User: Which surface of the target does this minibinder cover? The target is an HTH merR-type domain-containing protein, possibly just one domain of it, and the binder has 71 residues.

Target sequence: MYTISEVAKLLGVSTHTLRYYEKENILIANRDANGNRLYEESHIKWLQFVMKLKQTQMPIAKIREYARLYLEGEHTTESRLQLLENHRKSIRTQRENLEITEKMLENKIIAYKDSLESK

Starting binder: SNLTPAQREQLDQLINRLNYQHDRGLDRALALFGADEDVTEEQEDATLEAMKAAFLPVLAAAIERFIRENQ

Folding the sequences together gives this model.
């Protein structure tokens, strides 16, 4: 079991971010006898996944929708799959755009190096 | 209102891009709350709600313009 401060440190986010995610129903933490938030390993793994989705530009609104569908149960499996497949396509597009940009930059670098080497 | 599948995809990409831009502002606000111990939870909630209230009309206007331009 982890405190909110321990989870925030592990994930590199503020405790305010974790409270916001709970308000948005992206995560529901357990509570101790004093009402303090307690996190299990499964919550940490889920939040790590959420952070990866955010790093690849998945909107919070889509992450919230995925979390809601997950809590509804197994009948939403196809809907959840579709959300993840759509995001995988977005990641593929991001990668392709980076490859194009890197190639353009490589050509520029070669041209400058050639200019410097030809006298 | 009768968008083609390609136009519907373009609209979805627009919505996702605008939501992502709003999320970046949200992440920055949440980080600033963590850096300032004088900010109360009530002030945090009011700020986040104000950001949402400002964003939603902008999103709606962008959707309406896209639909209008693709009729």
């Amino acid at each position: 079991m982890y405190t909110i401060s321990e989870v925030a440190k592990l994930l590199g986010v503020s405790t305010h971010t974790l409270r916001y995610y709970e308000k948005e129903n992206i995560l529901i933490a357990n509570r101790d006898a004093n009402g303090n938030r307690l996190y299990e390993e499964s919550h940490i793994k889920w939040l790590q996944f959420v952070m990866k989705l955010k790093q690849t530009q998945m909107p919070i609104a889509k992450i919230r929708e995925y979390a809601r569908l997950y809590l509804e149960g197994e009948h939403t499996t196809e809907s959840r799959l579709q959300l993840l497949e759509n995001h995988r396509k977005s990641i593929r597009t991001q990668r392709e755009n980076l490859e194009i940009t890197e190639k353009m930059l490589e050509n520029k670098i070669i041209a400058y190096k050639d200019s410097l080497e030809s006298k | 209102s009768n968008l083609t599948p390609a136009q519907r995809e373009q609209l979805d990409q627009l919505i996702n891009r605008l939501n992502y831009q709003h999320d970046r502002g949200l992440d920055r606000a949440l980080a600033l709350f963590g850096a300032d111990e004088d900010v109360t939870e009530e002030q945090e909630d009011a700020t986040l709600e104000a950001m949402k209230a400002a964003f939603l009309p902008v999103l709606a206007a962008a959707i309406e313009r896209f639909i209008r331009e693709n009729q």

Reply: It covers a helical face bearing the target's His16, Thr17, Tyr20 and Lys23, and extends past Lys54 to the loop containing Gln57 and Pro59, with Ile60 just beyond. The binder's first helix spans this surface, while its second meets the target's His16, Tyr20 and Lys23. Both chains have a Tyr20, so the two need keeping apart. All binding outcomes here come from assessing the interfaces of predicted structures, and nothing is measured.

User: Call the best design so far the template, and compare each step with it. What does Leu30Thr do in the binder's first helix?

Reply: It is predicted to diminish binding. Leu30 lies against the target's His16, Thr17 and Tyr20 and has a backbone hydrogen bond with Ser14. With threonine, the binder cannot be placed reliably, so there are no new contacts to compare. A shorter, more polar side chain probably covers this patch less well. Leucine stays.

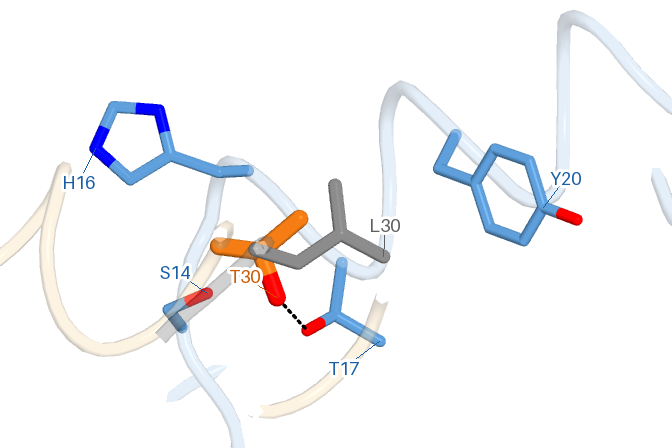
Leu30Thr is shown with the old side chain in gray, the new one in orange, and the target's Ser14, His16, Thr17 and Tyr20 in blue. Dashes in these pictures mark polar contacts in a single prediction; the description keeps to bonds found in a majority of the models.

User: What about Gly34Gln, a turn further along?

Reply: Predicted binding is essentially unchanged. Gly34 only grazes the target's Ser14 and His16, whereas glutamine rests against both. The added contact brings no clear benefit, perhaps because holding a long, flexible, polar side chain in place has its own cost. The template remains the starting design.

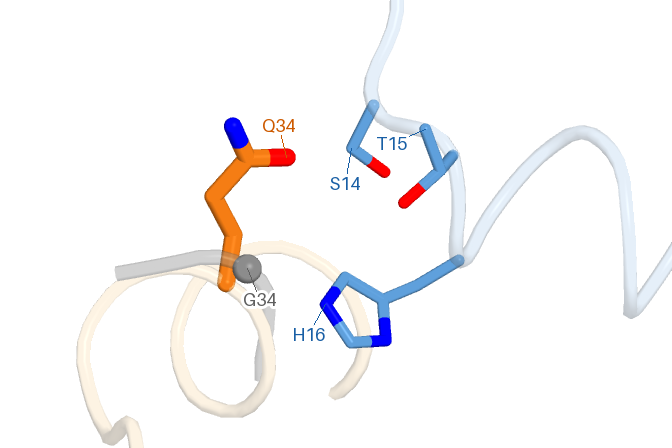
Gly34Gln is shown beside the target's Ser14, Thr15 and His16.

User: How does Asn19Gln fare, earlier in that helix?

Reply: The variant is about as likely to bind, by the model. Either amide side chain sits against the target's Pro59, so the extra methylene preserves the local contact. A salt bridge appears elsewhere, between binder Glu9 and target Lys89, without improving the overall result. The replacement is not kept.

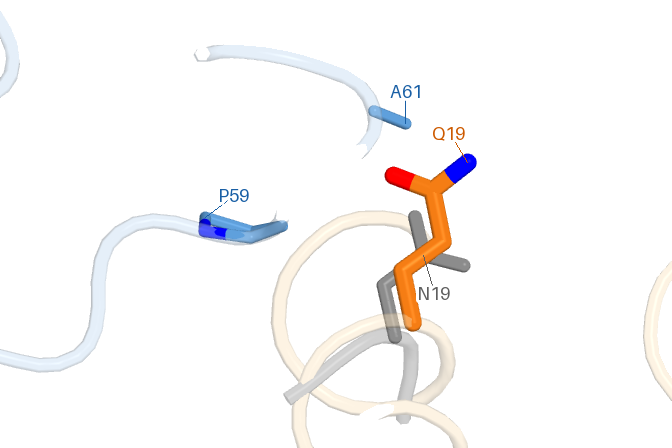
Asn19Gln appears with the target's Pro59 and Ala61.

User: And Asp45Glu, in the second helix?

Reply: It makes no appreciable difference to predicted binding. Aspartate and glutamate both form a salt bridge with the target's Lys23, whose flexible side chain can plausibly meet a carboxylate at either length. The template keeps Asp45.

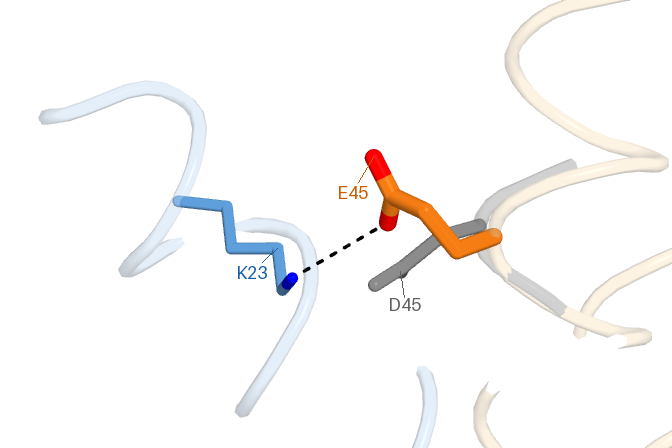
Asp45Glu is drawn next to the target's Lys23.

User: What happens with Leu30His?

Reply: This design is less likely to bind, by the model. Leucine's contacts with the target's His16, Thr17 and Tyr20 give way to an uncertain placement of the binder. Histidine has bulk, but its flat, polar ring may be a poor substitute for a branched hydrocarbon. Leu30 is retained.

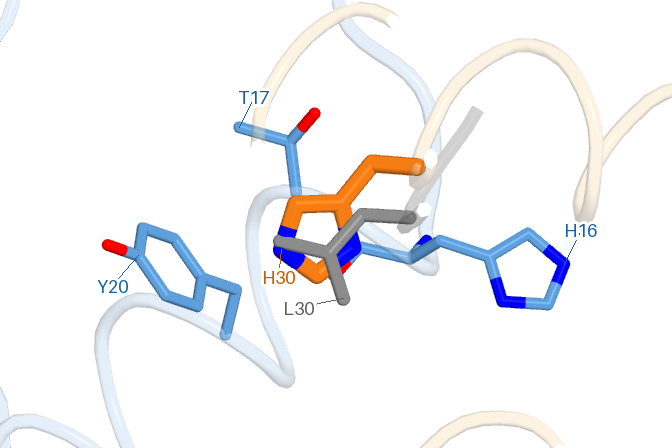
Leu30His is shown among the target's His16, Thr17 and Tyr20.

User: What does Glu44Lys do in the second helix?

Reply: The replacement is predicted to diminish binding. Glu44 lies against the target's His16 and hydrogen-bonds to it, while the lysine variant has no dependable bound arrangement. Lysine's charged amine cannot accept a hydrogen bond as a carboxylate does, and it would bring positive charge near the target's Arg19. Either effect could contribute, and Glu44 stays.

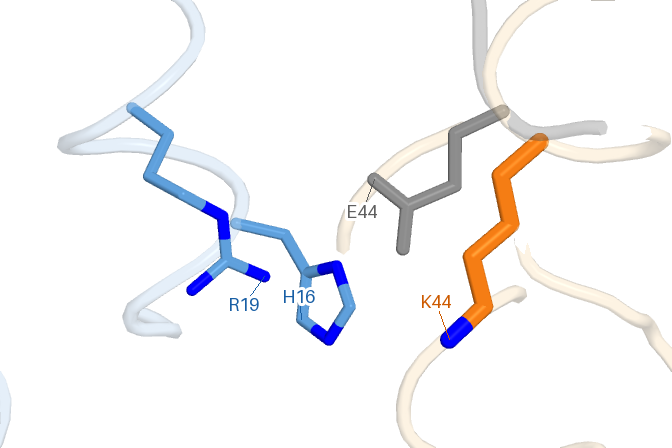
Glu44Lys, with the variant laid onto the template's pose, is shown near the target's His16 and Arg19.

User: How about Phe33Leu, in the first helix?

Reply: Binding is predicted to hold steady. Phe33 touches the target's His16, whereas leucine makes no consistent contact with the target. That suggests this ring contact is dispensable, at least while other binder residues still meet His16. With nothing gained, the template keeps phenylalanine.

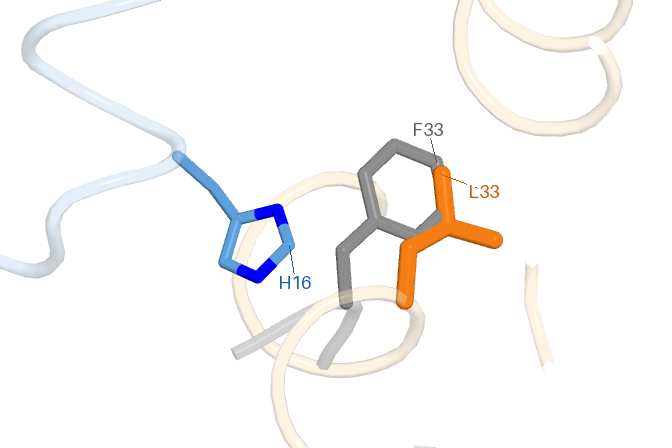
Phe33Leu appears beside the target's His16.

User: What comes of Leu26Val, in the same helix?

Reply: It is predicted to boost binding greatly. Both leucine and valine lie against the target's Tyr20, so the contacts alone do not explain the gain. One possibility is that the shorter side chain keeps a nonpolar surface against the ring while letting the helix settle more comfortably. The Val26 design becomes the template.

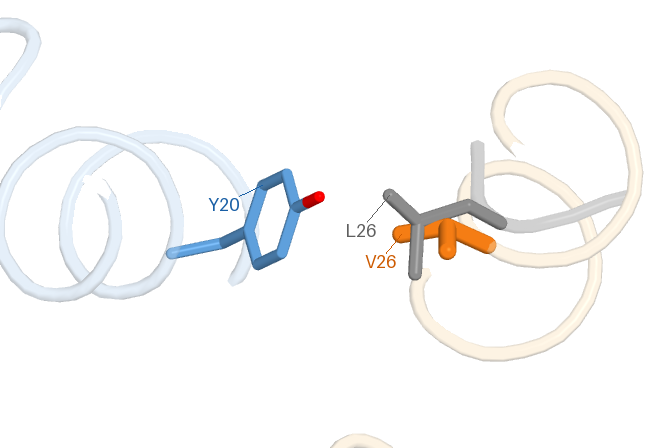
Leu26Val is drawn with the target's Tyr20.

User: What does Asp45Glu do on this template?

Reply: Again the design is about equally likely to bind, by the model. This time aspartate's salt bridge with the target's Lys23 dwindles to a glancing contact with glutamate. Since the outcome is neutral whether the bridge survives or not, that pairing seems to contribute only modestly. Asp45 remains.

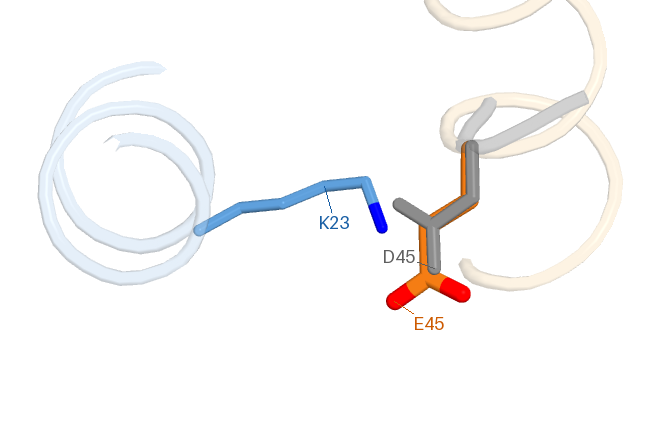
Asp45Glu is shown near the target's Lys23.

User: And Asp27Met, in the first helix?

Reply: That step is predicted to diminish binding. Asp27 forms a salt bridge with the target's Lys54, which uncharged methionine gives up to lean on the target's Tyr20. Binder Leu30 also loses touch with target Thr17. The new nonpolar contact apparently fails to repay these losses, so the template keeps aspartate.

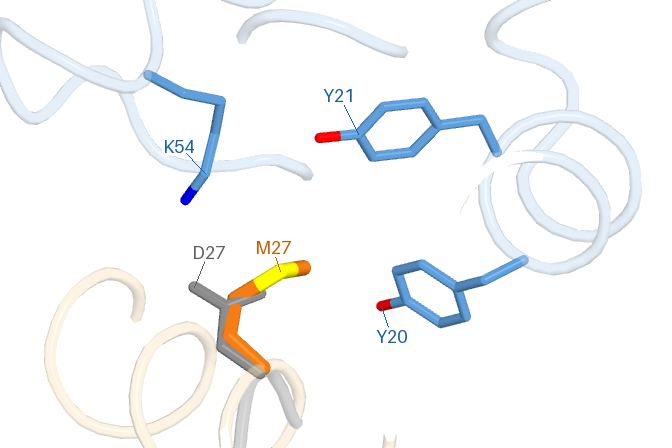
Asp27Met appears with the target's Tyr20, Tyr21 and Lys54.

User: How does Leu30Asn turn out?

Reply: By the model, it leaves the design less likely to bind. Asparagine still meets the target's His16 and Thr17, and has a backbone hydrogen bond with Ser14 that the current template lacks. However, it loses leucine's contact with the target's Tyr20, and binder Leu48 parts from that ring too. Covering the tyrosine appears to matter more than the added hydrogen bond. Leucine stays.

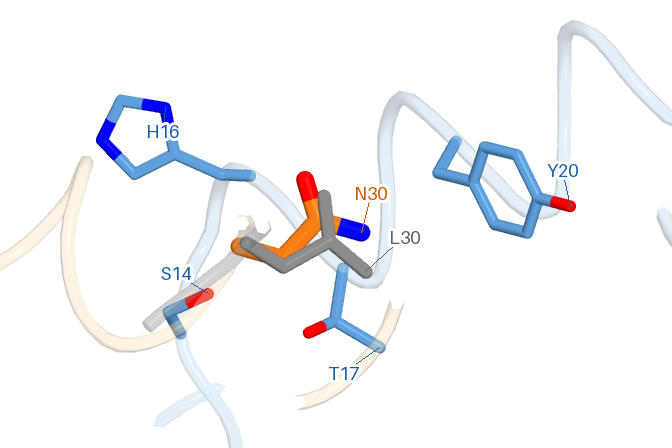
Leu30Asn is drawn among the target's Ser14, His16, Thr17 and Tyr20.

User: What is the effect of Lys52Tyr, in the second helix?

Reply: Predicted binding stays much the same. In the template, Lys52 forms a salt bridge with the target's Glu24, while tyrosine finds no lasting partner there. Surface salt bridges often add little because water solvates the separated charges well, which may be the case here. Tyrosine is not carried forward.

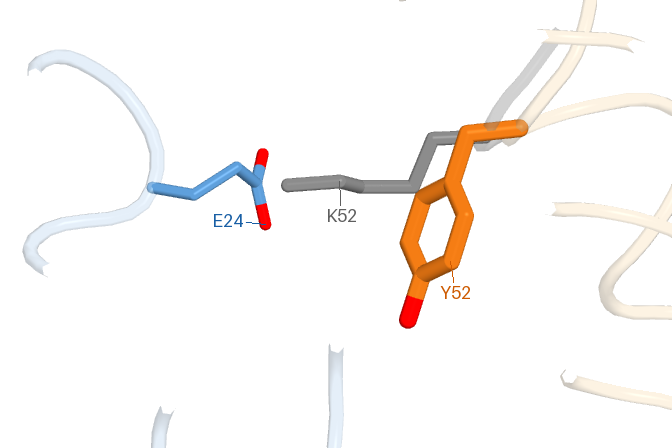
Lys52Tyr is shown beside the target's Glu24.

User: What about Gly34Ala?

Reply: Alanine makes the design more likely to bind, by the model. Where glycine only brushes the target's His16, alanine sits against it. Its methyl group adds contact with no flexible chain to immobilize, and alanine favors a helix more than glycine does. That may explain why it helps when glutamine, which reaches His16 on the earlier template, does not. Ala34 joins Val26 in the template.

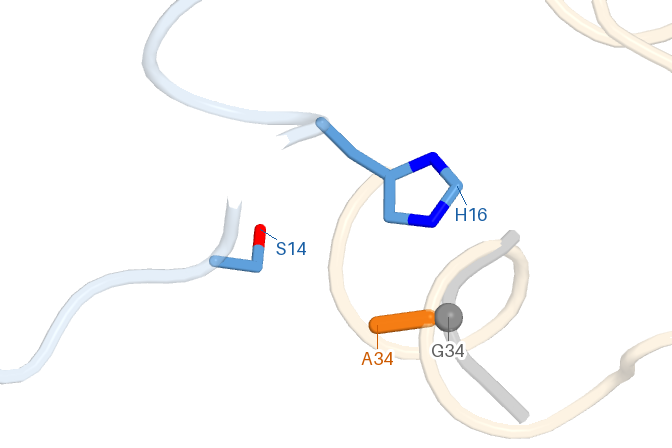
Gly34Ala appears with the target's Ser14 and His16.

User: What follows from Leu30Tyr?

Reply: It is predicted to diminish binding sharply. Tyrosine keeps leucine's contact with the target's Tyr20 but loses His16 and Thr17, and the binder shifts position. Binder Asp23 gains a salt bridge with target Arg64, and binder Asp27 touches and hydrogen-bonds to target Tyr20. Meanwhile, the binder's Asn16 and Asn19 leave the target's Pro59, and the binder's Tyr20 leaves the target's Gln57.

The large ring probably does not fit where leucine does, and so displaces the helix from the loop. New polar contacts need not signal a better interface when they come at the expense of existing packing. The template is unchanged.

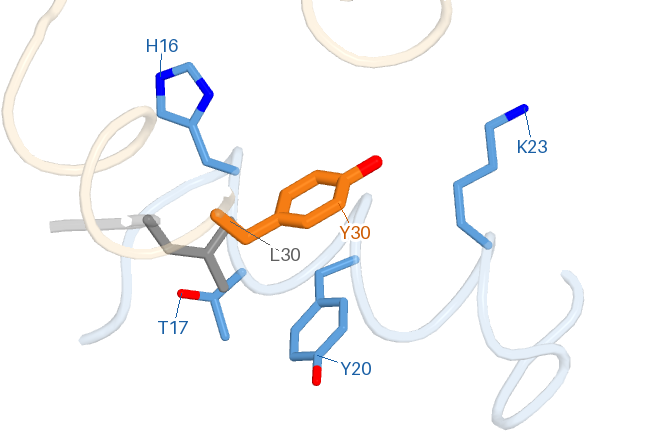
Leu30Tyr is shown with the target's His16, Thr17, Tyr20 and Lys23.

User: How does Leu48Phe do, in the second helix?

Reply: The model finds it about as likely to bind as the template. Phenylalanine lies against the target's Tyr20, as leucine does. Elsewhere, binder Glu41 gains a salt bridge with target Arg37 and binder Glu44 settles against target His16, with no net benefit. There seems to be room for a ring here, but Leu48 is kept.

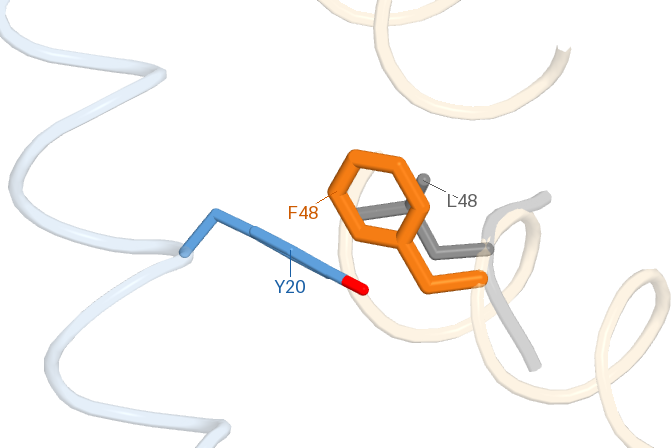
Leu48Phe is drawn beside the target's Tyr20.

User: And Tyr20Leu, in the binder's first helix?

Reply: This replacement is predicted to boost binding. The binder's tyrosine contacts the target's Gln57, whereas leucine reaches both Gln57 and Pro59. Proline's ring offers a nonpolar surface, and a compact, branched hydrocarbon plausibly fits this loop better than a long phenolic side chain. The template now carries Leu20, Val26 and Ala34.

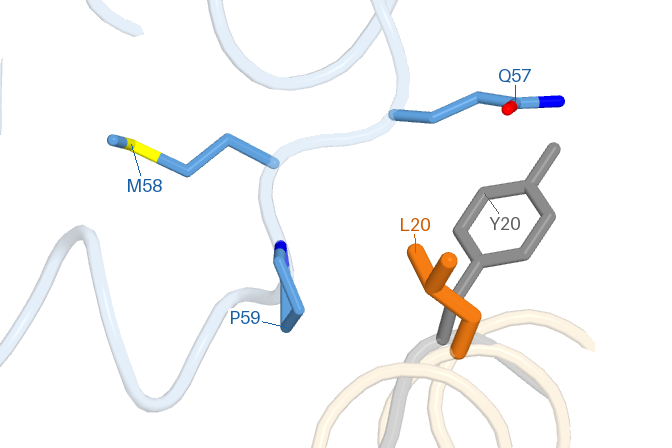
The binder's Tyr20Leu appears with the target's Gln57, Met58 and Pro59.

User: What does Arg65Glu do, far along the second helix?

Reply: It has no clear effect on predicted binding. Neither arginine nor glutamate keeps contact with the target, so the charge reversal presumably lies too far from the interface to matter. Arg65 stays.

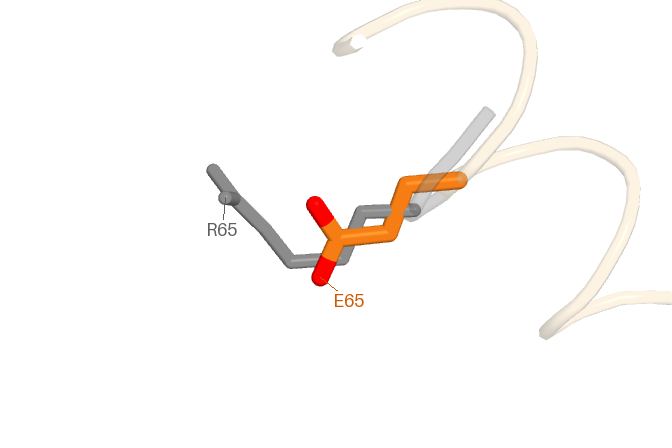
Arg65Glu is shown with no target residue close enough to draw.

User: And Ala6Glu, near the beginning of the first helix?

Reply: The variant is neither more nor less likely to bind, by the model. This position also lies away from the target, and the added carboxylate finds no steady partner there, just as alanine has none. The template keeps Ala6.

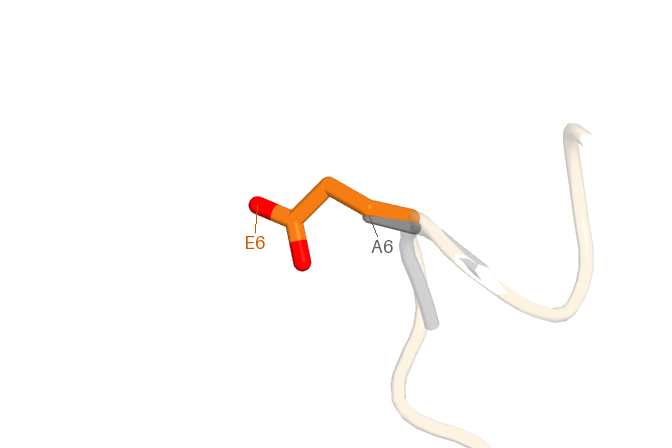
Ala6Glu is shown without target residues, as none lies near enough.

User: Which design comes out best overall?

Reply: The one carrying Tyr20Leu/Leu26Val/Gly34Ala. It is far more likely to bind than the starting design, by the model, and its interface is predicted with confidence.

Its sequence is: SNLTPAQREQLDQLINRLNLQHDRGVDRALALFAADEDVTEEQEDATLEAMKAAFLPVLAAAIERFIRENQ

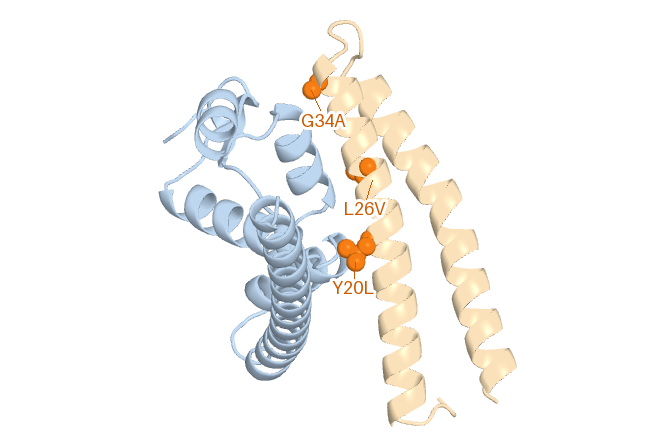
The whole final complex shows the target in pale blue and the binder in pale orange, with the side chains from Tyr20Leu/Leu26Val/Gly34Ala as orange spheres.

User: So what does this target want from a binder?

Reply: The predictions favor nonpolar side chains of well-matched size along the binder's first helix. Leucine at position 30 spans the target's His16, Thr17 and Tyr20, flanked by valine at 26 against that tyrosine and a small alanine at 34 near the histidine. At the target's loop, leucine at binder position 20 meets Gln57 and Pro59, with the binder's Asn16 and Asn19 also resting on the proline.

They also favor keeping acidic residues around this packing, especially binder Asp27 for target Lys54, and binder Glu44 for target His16 and Arg19. In the final design, binder Asp23 hydrogen-bonds to the backbone of target Ile60 and binder Glu41 pairs with target Arg19, though no step tests either. Binder positions 19, 33, 45, 48 and 52 tolerate the replacements tried, as do the distant 6 and 65.

What the predictions disfavor is threonine, asparagine, histidine or especially tyrosine at binder position 30, methionine in place of the acid at 27, and lysine in place of the acid at 44.